# Fitting a minibinder to an Rrf2 family regulator

One arginine stands out on this target, a bacterial Rrf2 family transcriptional regulator. It projects from a helix, offering a binder both a greasy stem and a positively charged tip.

Target sequence: MLGKTSIAAIRSLLFLAGQDSTLCWSPRRLAEILDESPTYLAKVARHLVKHRILEAEKGAKGGVRLGRRPEEITLLAVVEACHGPVVGDYCRSARPSSTHCNFHRAAMELHEAITGVLGRWTVADLLERPAALHEAVGGVTCLMAGAKGVLARMEARG

Starting minibinder, 91 residues: GVSDKLRKKAKKTFKESFLEVYEEADEGMTLEEAMEQTAFQAALEMEDESIQDFLDEVGKQVAKNVPKIDKKAILKDIDKNFDKWFKEFFN

Structure prediction before any mutation:
Amino acid sequence: MLGKTSIAAIRSLLFLAGQDSTLCWSPRRLAEILDESPTYLAKVARHLVKHRILEAEKGAKGGVRLGRRPEEITLLAVVEACHGPVVGDYCRSARPSSTHCNFHRAAMELHEAITGVLGRWTVADLLERPAALHEAVGGVTCLMAGAKGVLARMEARG
Amino acid sequence: GVSDKLRKKAKKTFKESFLEVYEEADEGMTLEEAMEQTAFQAALEMEDESIQDFLDEVGKQVAKNVPKIDKKAILKDIDKNFDKWFKEFFN
């Protein structure tokens, strides 16, 4: 559901949503900001570009930027870009008699809850009350923490 | 394995991506950065995702073989080694 890949994607999107939309960021620079490997983050970025959550620009000064406004990027879209459709595979091969078992019903309840929550929340919503960004007073422990401070360091260097 | 059509398209795409990066490269860009950006663009343009890890590896190999961002040397290294690297990666 929210695995390593989707967390890295969300952290990337939160960072980019806080930036000048005319700037492009190479996967290498994003990886340095987010403390991720460059090759790993390049793969994450390619998933997001494929699904039009990011836009890629070519050339030496190219990279990625947001392909949608933050309020248009649901967490569900991000998770599905990274991992594929949520929970649908549990019921794909069910026979008619097994479609009424309580495991199937429980799986459908879980699916509805997960897609309901992830579909309601957007990148813009996360920016409004960023535990990392608005709580960043010294030792912040949130996974989203430090994106703003790392950005300031990266801009100073280049 | 992987078809000759995919290999030829990947080679062409990688070389074209390199030329786009090269035309904008300034003195601050390292060979590794140039190859990483090249590989990212090339992999992104390939519709077949099976080739993307290989293109990342091509960028690493070129960065090992060529000491500086040198258009002719890099294209020559790709022309010399791409097909061999492809066979080794997918065998």

That arginine is Arg46, and the site also includes a glycine-rich target loop running from Lys58 to Gly63. Every structure and every mutation's effect here comes from computational prediction, with nothing measured. Each round mutates the binder and compares it with the parent sequence, the best design so far.

## Round 1: Val21 to Leu, Leu44 to Tyr

Q: Val21, in binder helix 1, rests on target Gly59 and Ala60, while Leu44, in helix 2, meets target Arg46 and Val49. What happens when both grow?

A: Predicted binding is weaker. Leu21 keeps only Ala60, and Tyr44 only Val49. A rigid ring may follow the arginine's stem less well than leucine does.

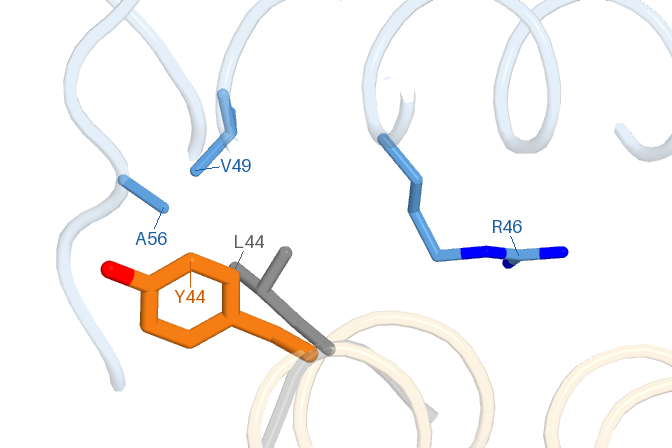
Leu44 to Tyr near Arg46, Val49 and Ala56, with the old side chain gray, the new one orange and target residues blue. Here and below, any dashes link polar atoms that lie close in one sampled model; the description keeps to bonds found in a majority of the models.

## Round 2: Val21 to Gly, Asp56 to Tyr

Q: Asp56, in binder helix 3, forms a salt bridge with target Arg46. What if it becomes tyrosine while the loop-facing Val21 loses its side chain?

A: Predicted binding is reduced. Tyr56 hydrogen-bonds to Arg46 and touches target Thr39 and Ala42, but carries no charge. Gly21 only grazes the loop, and binder Glu24 lets go of it. Either mutation could be responsible.

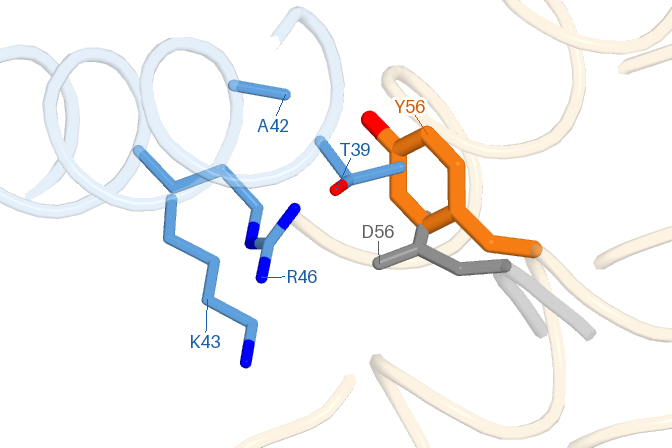
Asp56 to Tyr beside target Thr39, Ala42, Lys43 and Arg46.

## Round 3: Gln37 to Asp, Phe40 to Tyr

Q: In binder helix 2, Gln37 hydrogen-bonds to the target's Gly59 backbone, and Phe40 nestles among target Pro27, Ala42, Ala45, Arg46 and Val64. How do more polar replacements fare?

A: Predicted binding is far weaker, and the binder cannot be placed reliably. Burying a hydroxyl in that largely nonpolar pocket may be costly, though the shorter, charged Asp37 could also contribute.

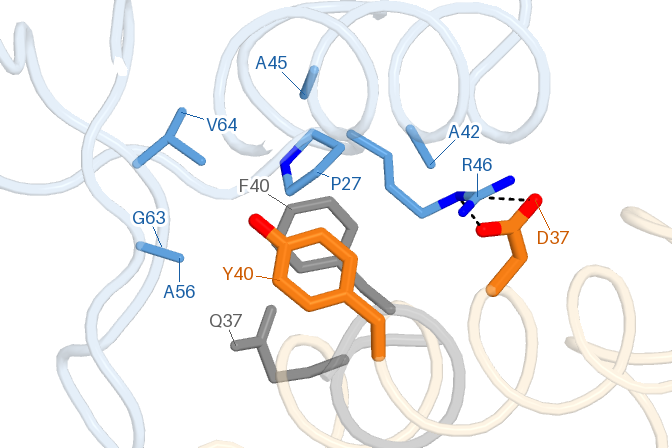
Phe40 to Tyr and Gln37 to Asp, with target residues including Pro27, Ala45 and Val64.

## Round 4: Ala43 to Asp

Q: Ala43, in binder helix 2, lies against target Arg46. What does a negative charge do here?

A: It weakens predicted binding, even though Asp43 keeps the contact and adds a salt bridge. Arg46 already pairs with binder Asp56, so another carboxylate may not repay the cost of shedding its water.

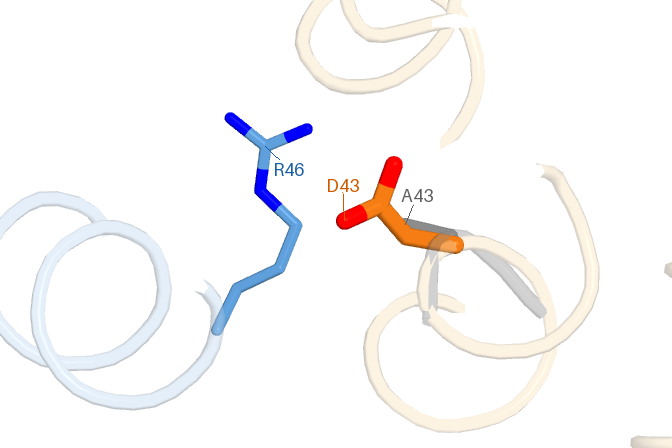
Ala43 to Asp next to target Arg46.

## Round 5: Gln37 to Met

Q: Binder Gln37 hydrogen-bonds to the backbone of target Gly59. What follows when nonpolar methionine takes its place?

A: Predicted binding is improved, and this becomes the parent sequence. Met37 trades the hydrogen bond for packing against target Ser26, while binder Glu32 gains a salt bridge to target Arg28. A flexible, greasy chain may suit this spot better than an amide.

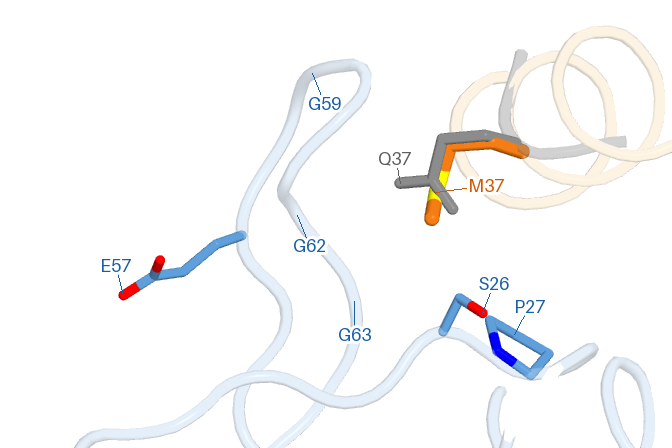
Gln37 to Met among target residues including Ser26, Pro27 and Gly59.

## Round 6: Val21 to Ile, Leu44 to Phe

Q: Binder Val21 now touches only target Ala60, and Leu44 still sits against target Arg46 and Val49. How do larger hydrophobic residues compare?

A: Predicted binding is sharply reduced, leaving no trustworthy arrangement to inspect. As in round 1, a ring at position 44 may fit poorly, but its effect cannot be separated from the accompanying mutation.

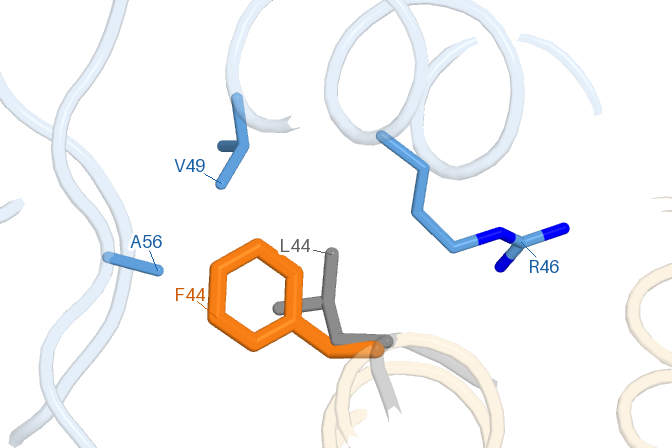
Leu44 to Phe, overlaid on the parent's pose, near target Arg46, Val49 and Ala56.

## Round 7: Ala25 to Val

Q: Ala25, in a binder loop, just brushes target Ala60. What does a branched side chain change?

A: Predicted binding is much weaker. Val25 still hardly reaches Ala60. Binder Glu20 gains a salt bridge to target Lys58, but binder Glu32 loses its bridge, and binder Asp56 and Lys60 lose contacts with target Thr39. Branching may strain the loop and shift the helices.

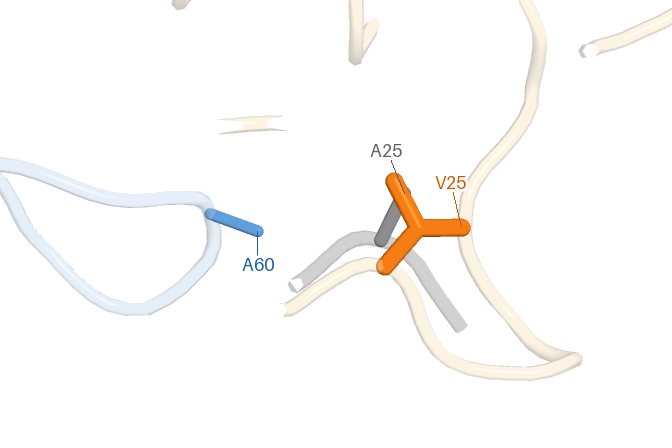
Ala25 to Val beside target Ala60.

## Round 8: Phe40 to His, Gln41 to Leu

Q: Binder Phe40 fills the nonpolar pocket, and its neighbor Gln41 leans on target Lys58 while hydrogen-bonding to the Gly59 backbone. What if the first turns polar and the second greasy?

A: Predicted binding is greatly reduced, and no dependable complex emerges. Histidine probably fills the pocket less well, and leucine's side chain cannot make glutamine's hydrogen bond. Either loss might be enough.

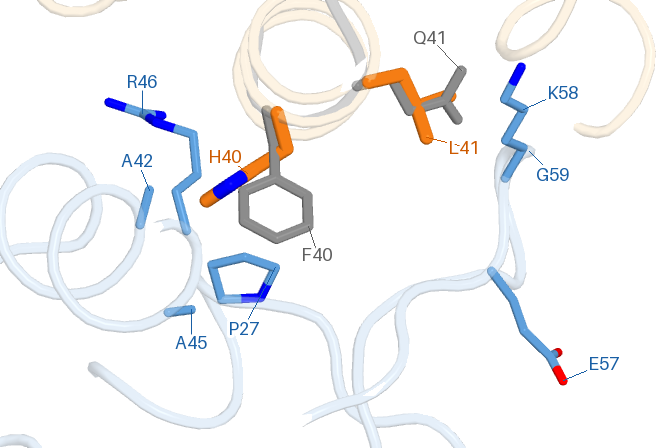
Phe40 to His and Gln41 to Leu, overlaid on the parent's pose, near target Pro27, Arg46, Lys58 and Gly59.

## Round 9: Val21 to Leu

Q: Binder Val21 contacts target Ala60. What does leucine do here on its own?

A: Predicted binding is essentially unchanged, so the parent sequence keeps valine. Leu21 holds the same contact, although binder Glu24 slips off target Gly59 and Glu32 loses its salt bridge. This points to Tyr44 as the likelier problem in round 1, albeit on a different parent sequence.

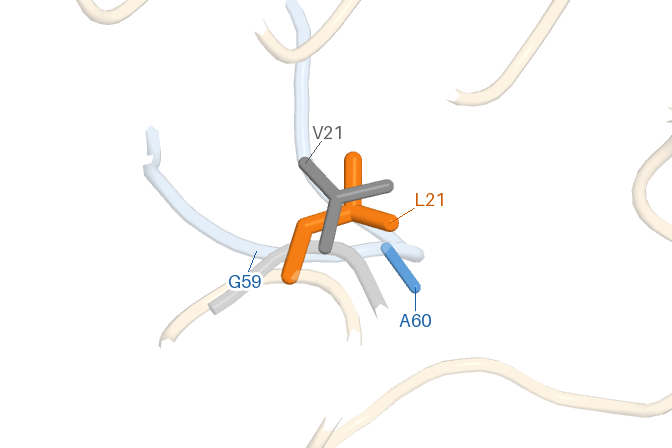
Val21 to Leu alongside target Gly59 and Ala60.

## Round 10: Ala39 to Leu

Q: Ala39, in binder helix 2, has no consistent contact with the target. Does its size matter?

A: With leucine, predicted binding is weaker. Leu39 finds no lasting partner either. Target Arg28 swaps a salt bridge from binder Glu32 to Glu33, and binder Lys60 leaves target Thr39. The added bulk may act indirectly, by nudging the binder's helices.

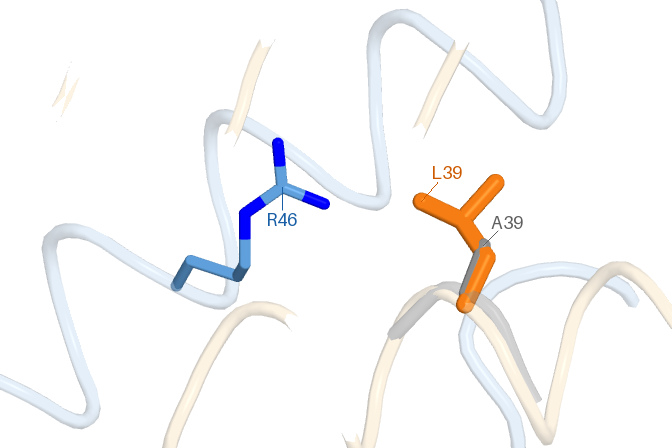
Ala39 to Leu, shown with target Arg46.

## Round 11: Ala43 to Gly

Q: Binder Ala43 presents a methyl group to target Arg46. What happens without it?

A: Predicted binding is reduced. Gly43 scarcely meets the arginine, and the binder loses Glu32's salt bridge and Lys60's packing against target Thr39. Glycine may also loosen the helix. Together with round 4, this suggests a preference for a small nonpolar side chain.

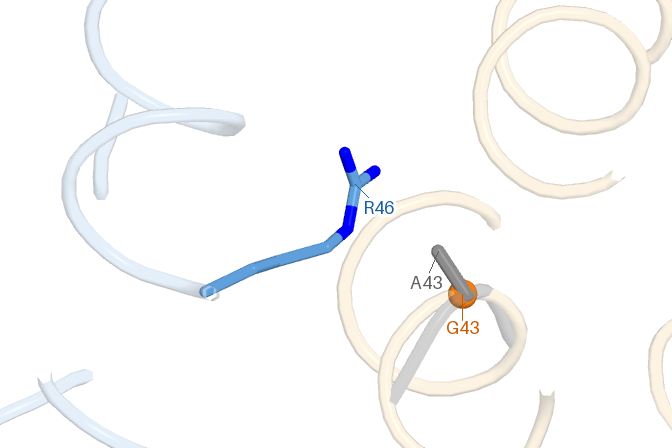
Ala43 to Gly next to target Arg46.

## Round 12: Leu19 to Glu, Glu24 to Thr

Q: In binder helix 1, Leu19 makes no regular target contact, while Glu24 lies on target Gly59 and Ala60 and hydrogen-bonds to the latter's backbone. What comes of changing both?

A: Predicted binding is stronger, and both mutations join Met37 in the parent sequence. Thr24 keeps the hydrogen bond without the packing, Glu19 stays off the interface, and binder Gln52 gains a hydrogen bond to target Arg46. Threonine may sacrifice less flexibility to make its bond, but neither mutation can be credited alone.

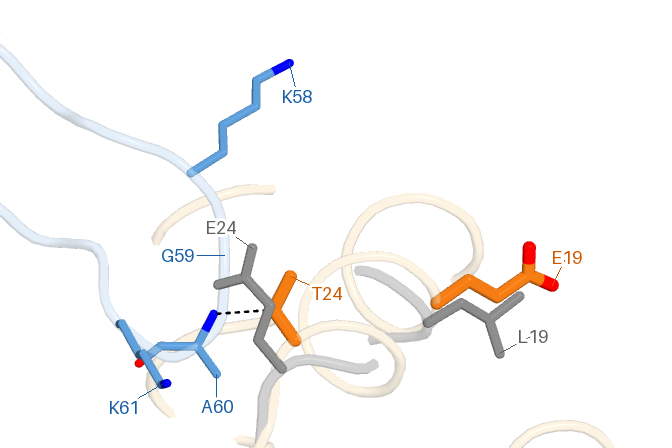
Glu24 to Thr and Leu19 to Glu, with the target loop from Lys58 to Lys61.

## Round 13: Thr24 to Tyr

Q: Binder Thr24 hydrogen-bonds to the backbone of target Ala60. How does tyrosine, which also has a hydroxyl, compare?

A: Predicted binding is far weaker. Tyr24 only skims target Gly59 and Ala60, and the hydrogen bond disappears. Glutamate and threonine both make that bond, so the long, rigid ring probably holds its hydroxyl out of position.

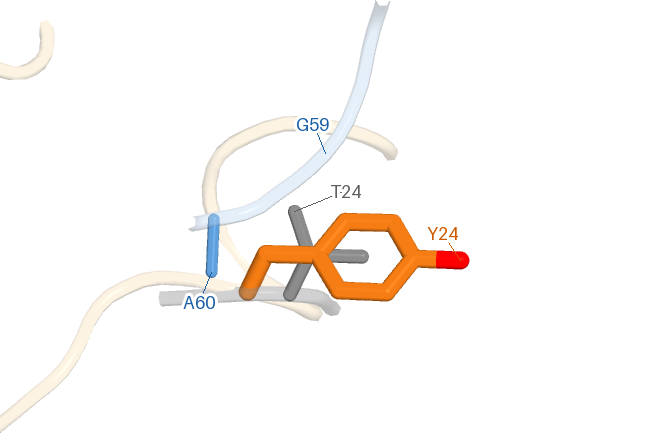
Thr24 to Tyr near target Gly59 and Ala60.

## Round 14: Glu20 to Tyr, Asp53 to Tyr

Q: Glu20, in binder helix 1, rests against target Lys58, and Asp53, in helix 3, forms a salt bridge with target Lys43. What if both acids become aromatic?

A: Predicted binding is reduced. Tyr20 covers target Lys58 and Gly59, while Tyr53 lies along Lys43 and hydrogen-bonds to it. Binder Asp26 and Met37 also reach target Lys61 and Gly62, respectively. The extra packing may not make up for lost charge attraction.

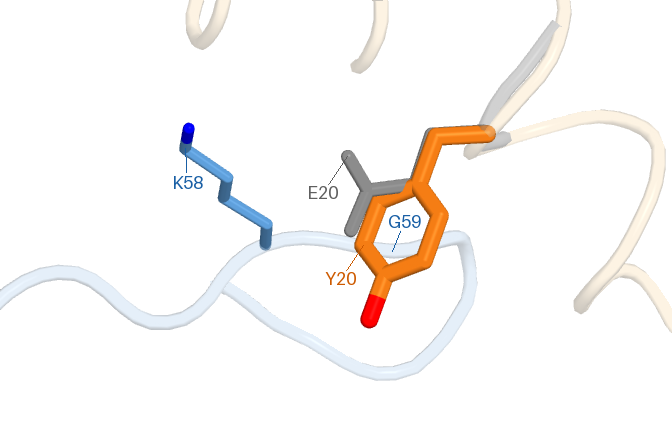
Glu20 to Tyr beside target Lys58 and Gly59.

## Round 15: Glu20 to Leu, Leu44 to Phe

Q: Binder Glu20 touches target Lys58, and Leu44 meets target Arg46 and Val49. How do leucine and phenylalanine fare in their places?

A: Predicted binding is much weaker, with the binder's position too uncertain to read contacts. Every variant with a ring at position 44 loses ground, which suggests crowding, though each carries a second mutation.

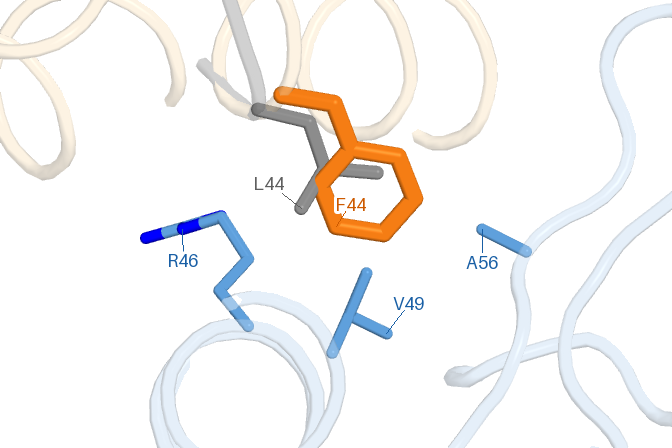
Leu44 to Phe, overlaid on the parent's pose, with target Arg46, Val49 and Ala56.

## What this target wants

The best design comes from round 12 and combines Leu19 to Glu, Glu24 to Thr and Gln37 to Met. Its interface is confidently modelled, and its predicted binding is far stronger than the starting design's.

Final sequence: GVSDKLRKKAKKTFKESFEEVYETADEGMTLEEAMEMTAFQAALEMEDESIQDFLDEVGKQVAKNVPKIDKKAILKDIDKNFDKWFKEFFN

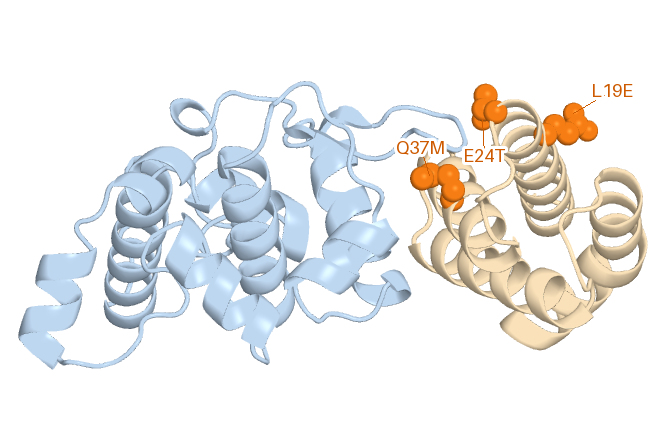
The final complex, with the target pale blue, the binder pale orange and side chains that differ from the start as orange spheres.

The predictions favor a closely fitted nonpolar face on binder helix 2: Phe40 in the pocket beside target Arg46, small Ala43 and aliphatic Leu44 against that arginine, and flexible Met37 on target Ser26. Around this core they favor acids opposite positive charges, with binder Glu36, Glu45, Asp53 and Asp56 pairing with target Arg28, Lys58, Lys43 and Arg46, respectively. At the target's glycine-rich loop, they favor side chains that can hydrogen-bond to the backbone, as binder Thr24 and Gln41 do, with valine or leucine at binder position 21.

The same predictions argue against extra bulk at binder positions 25 and 39, tyrosine at 24, and aspartate or glycine at 43. More tentatively, because these mutations come in pairs, they discourage polar rings at 40, aromatics at 44, and trading salt-bridging acids for tyrosine, even when new contacts appear.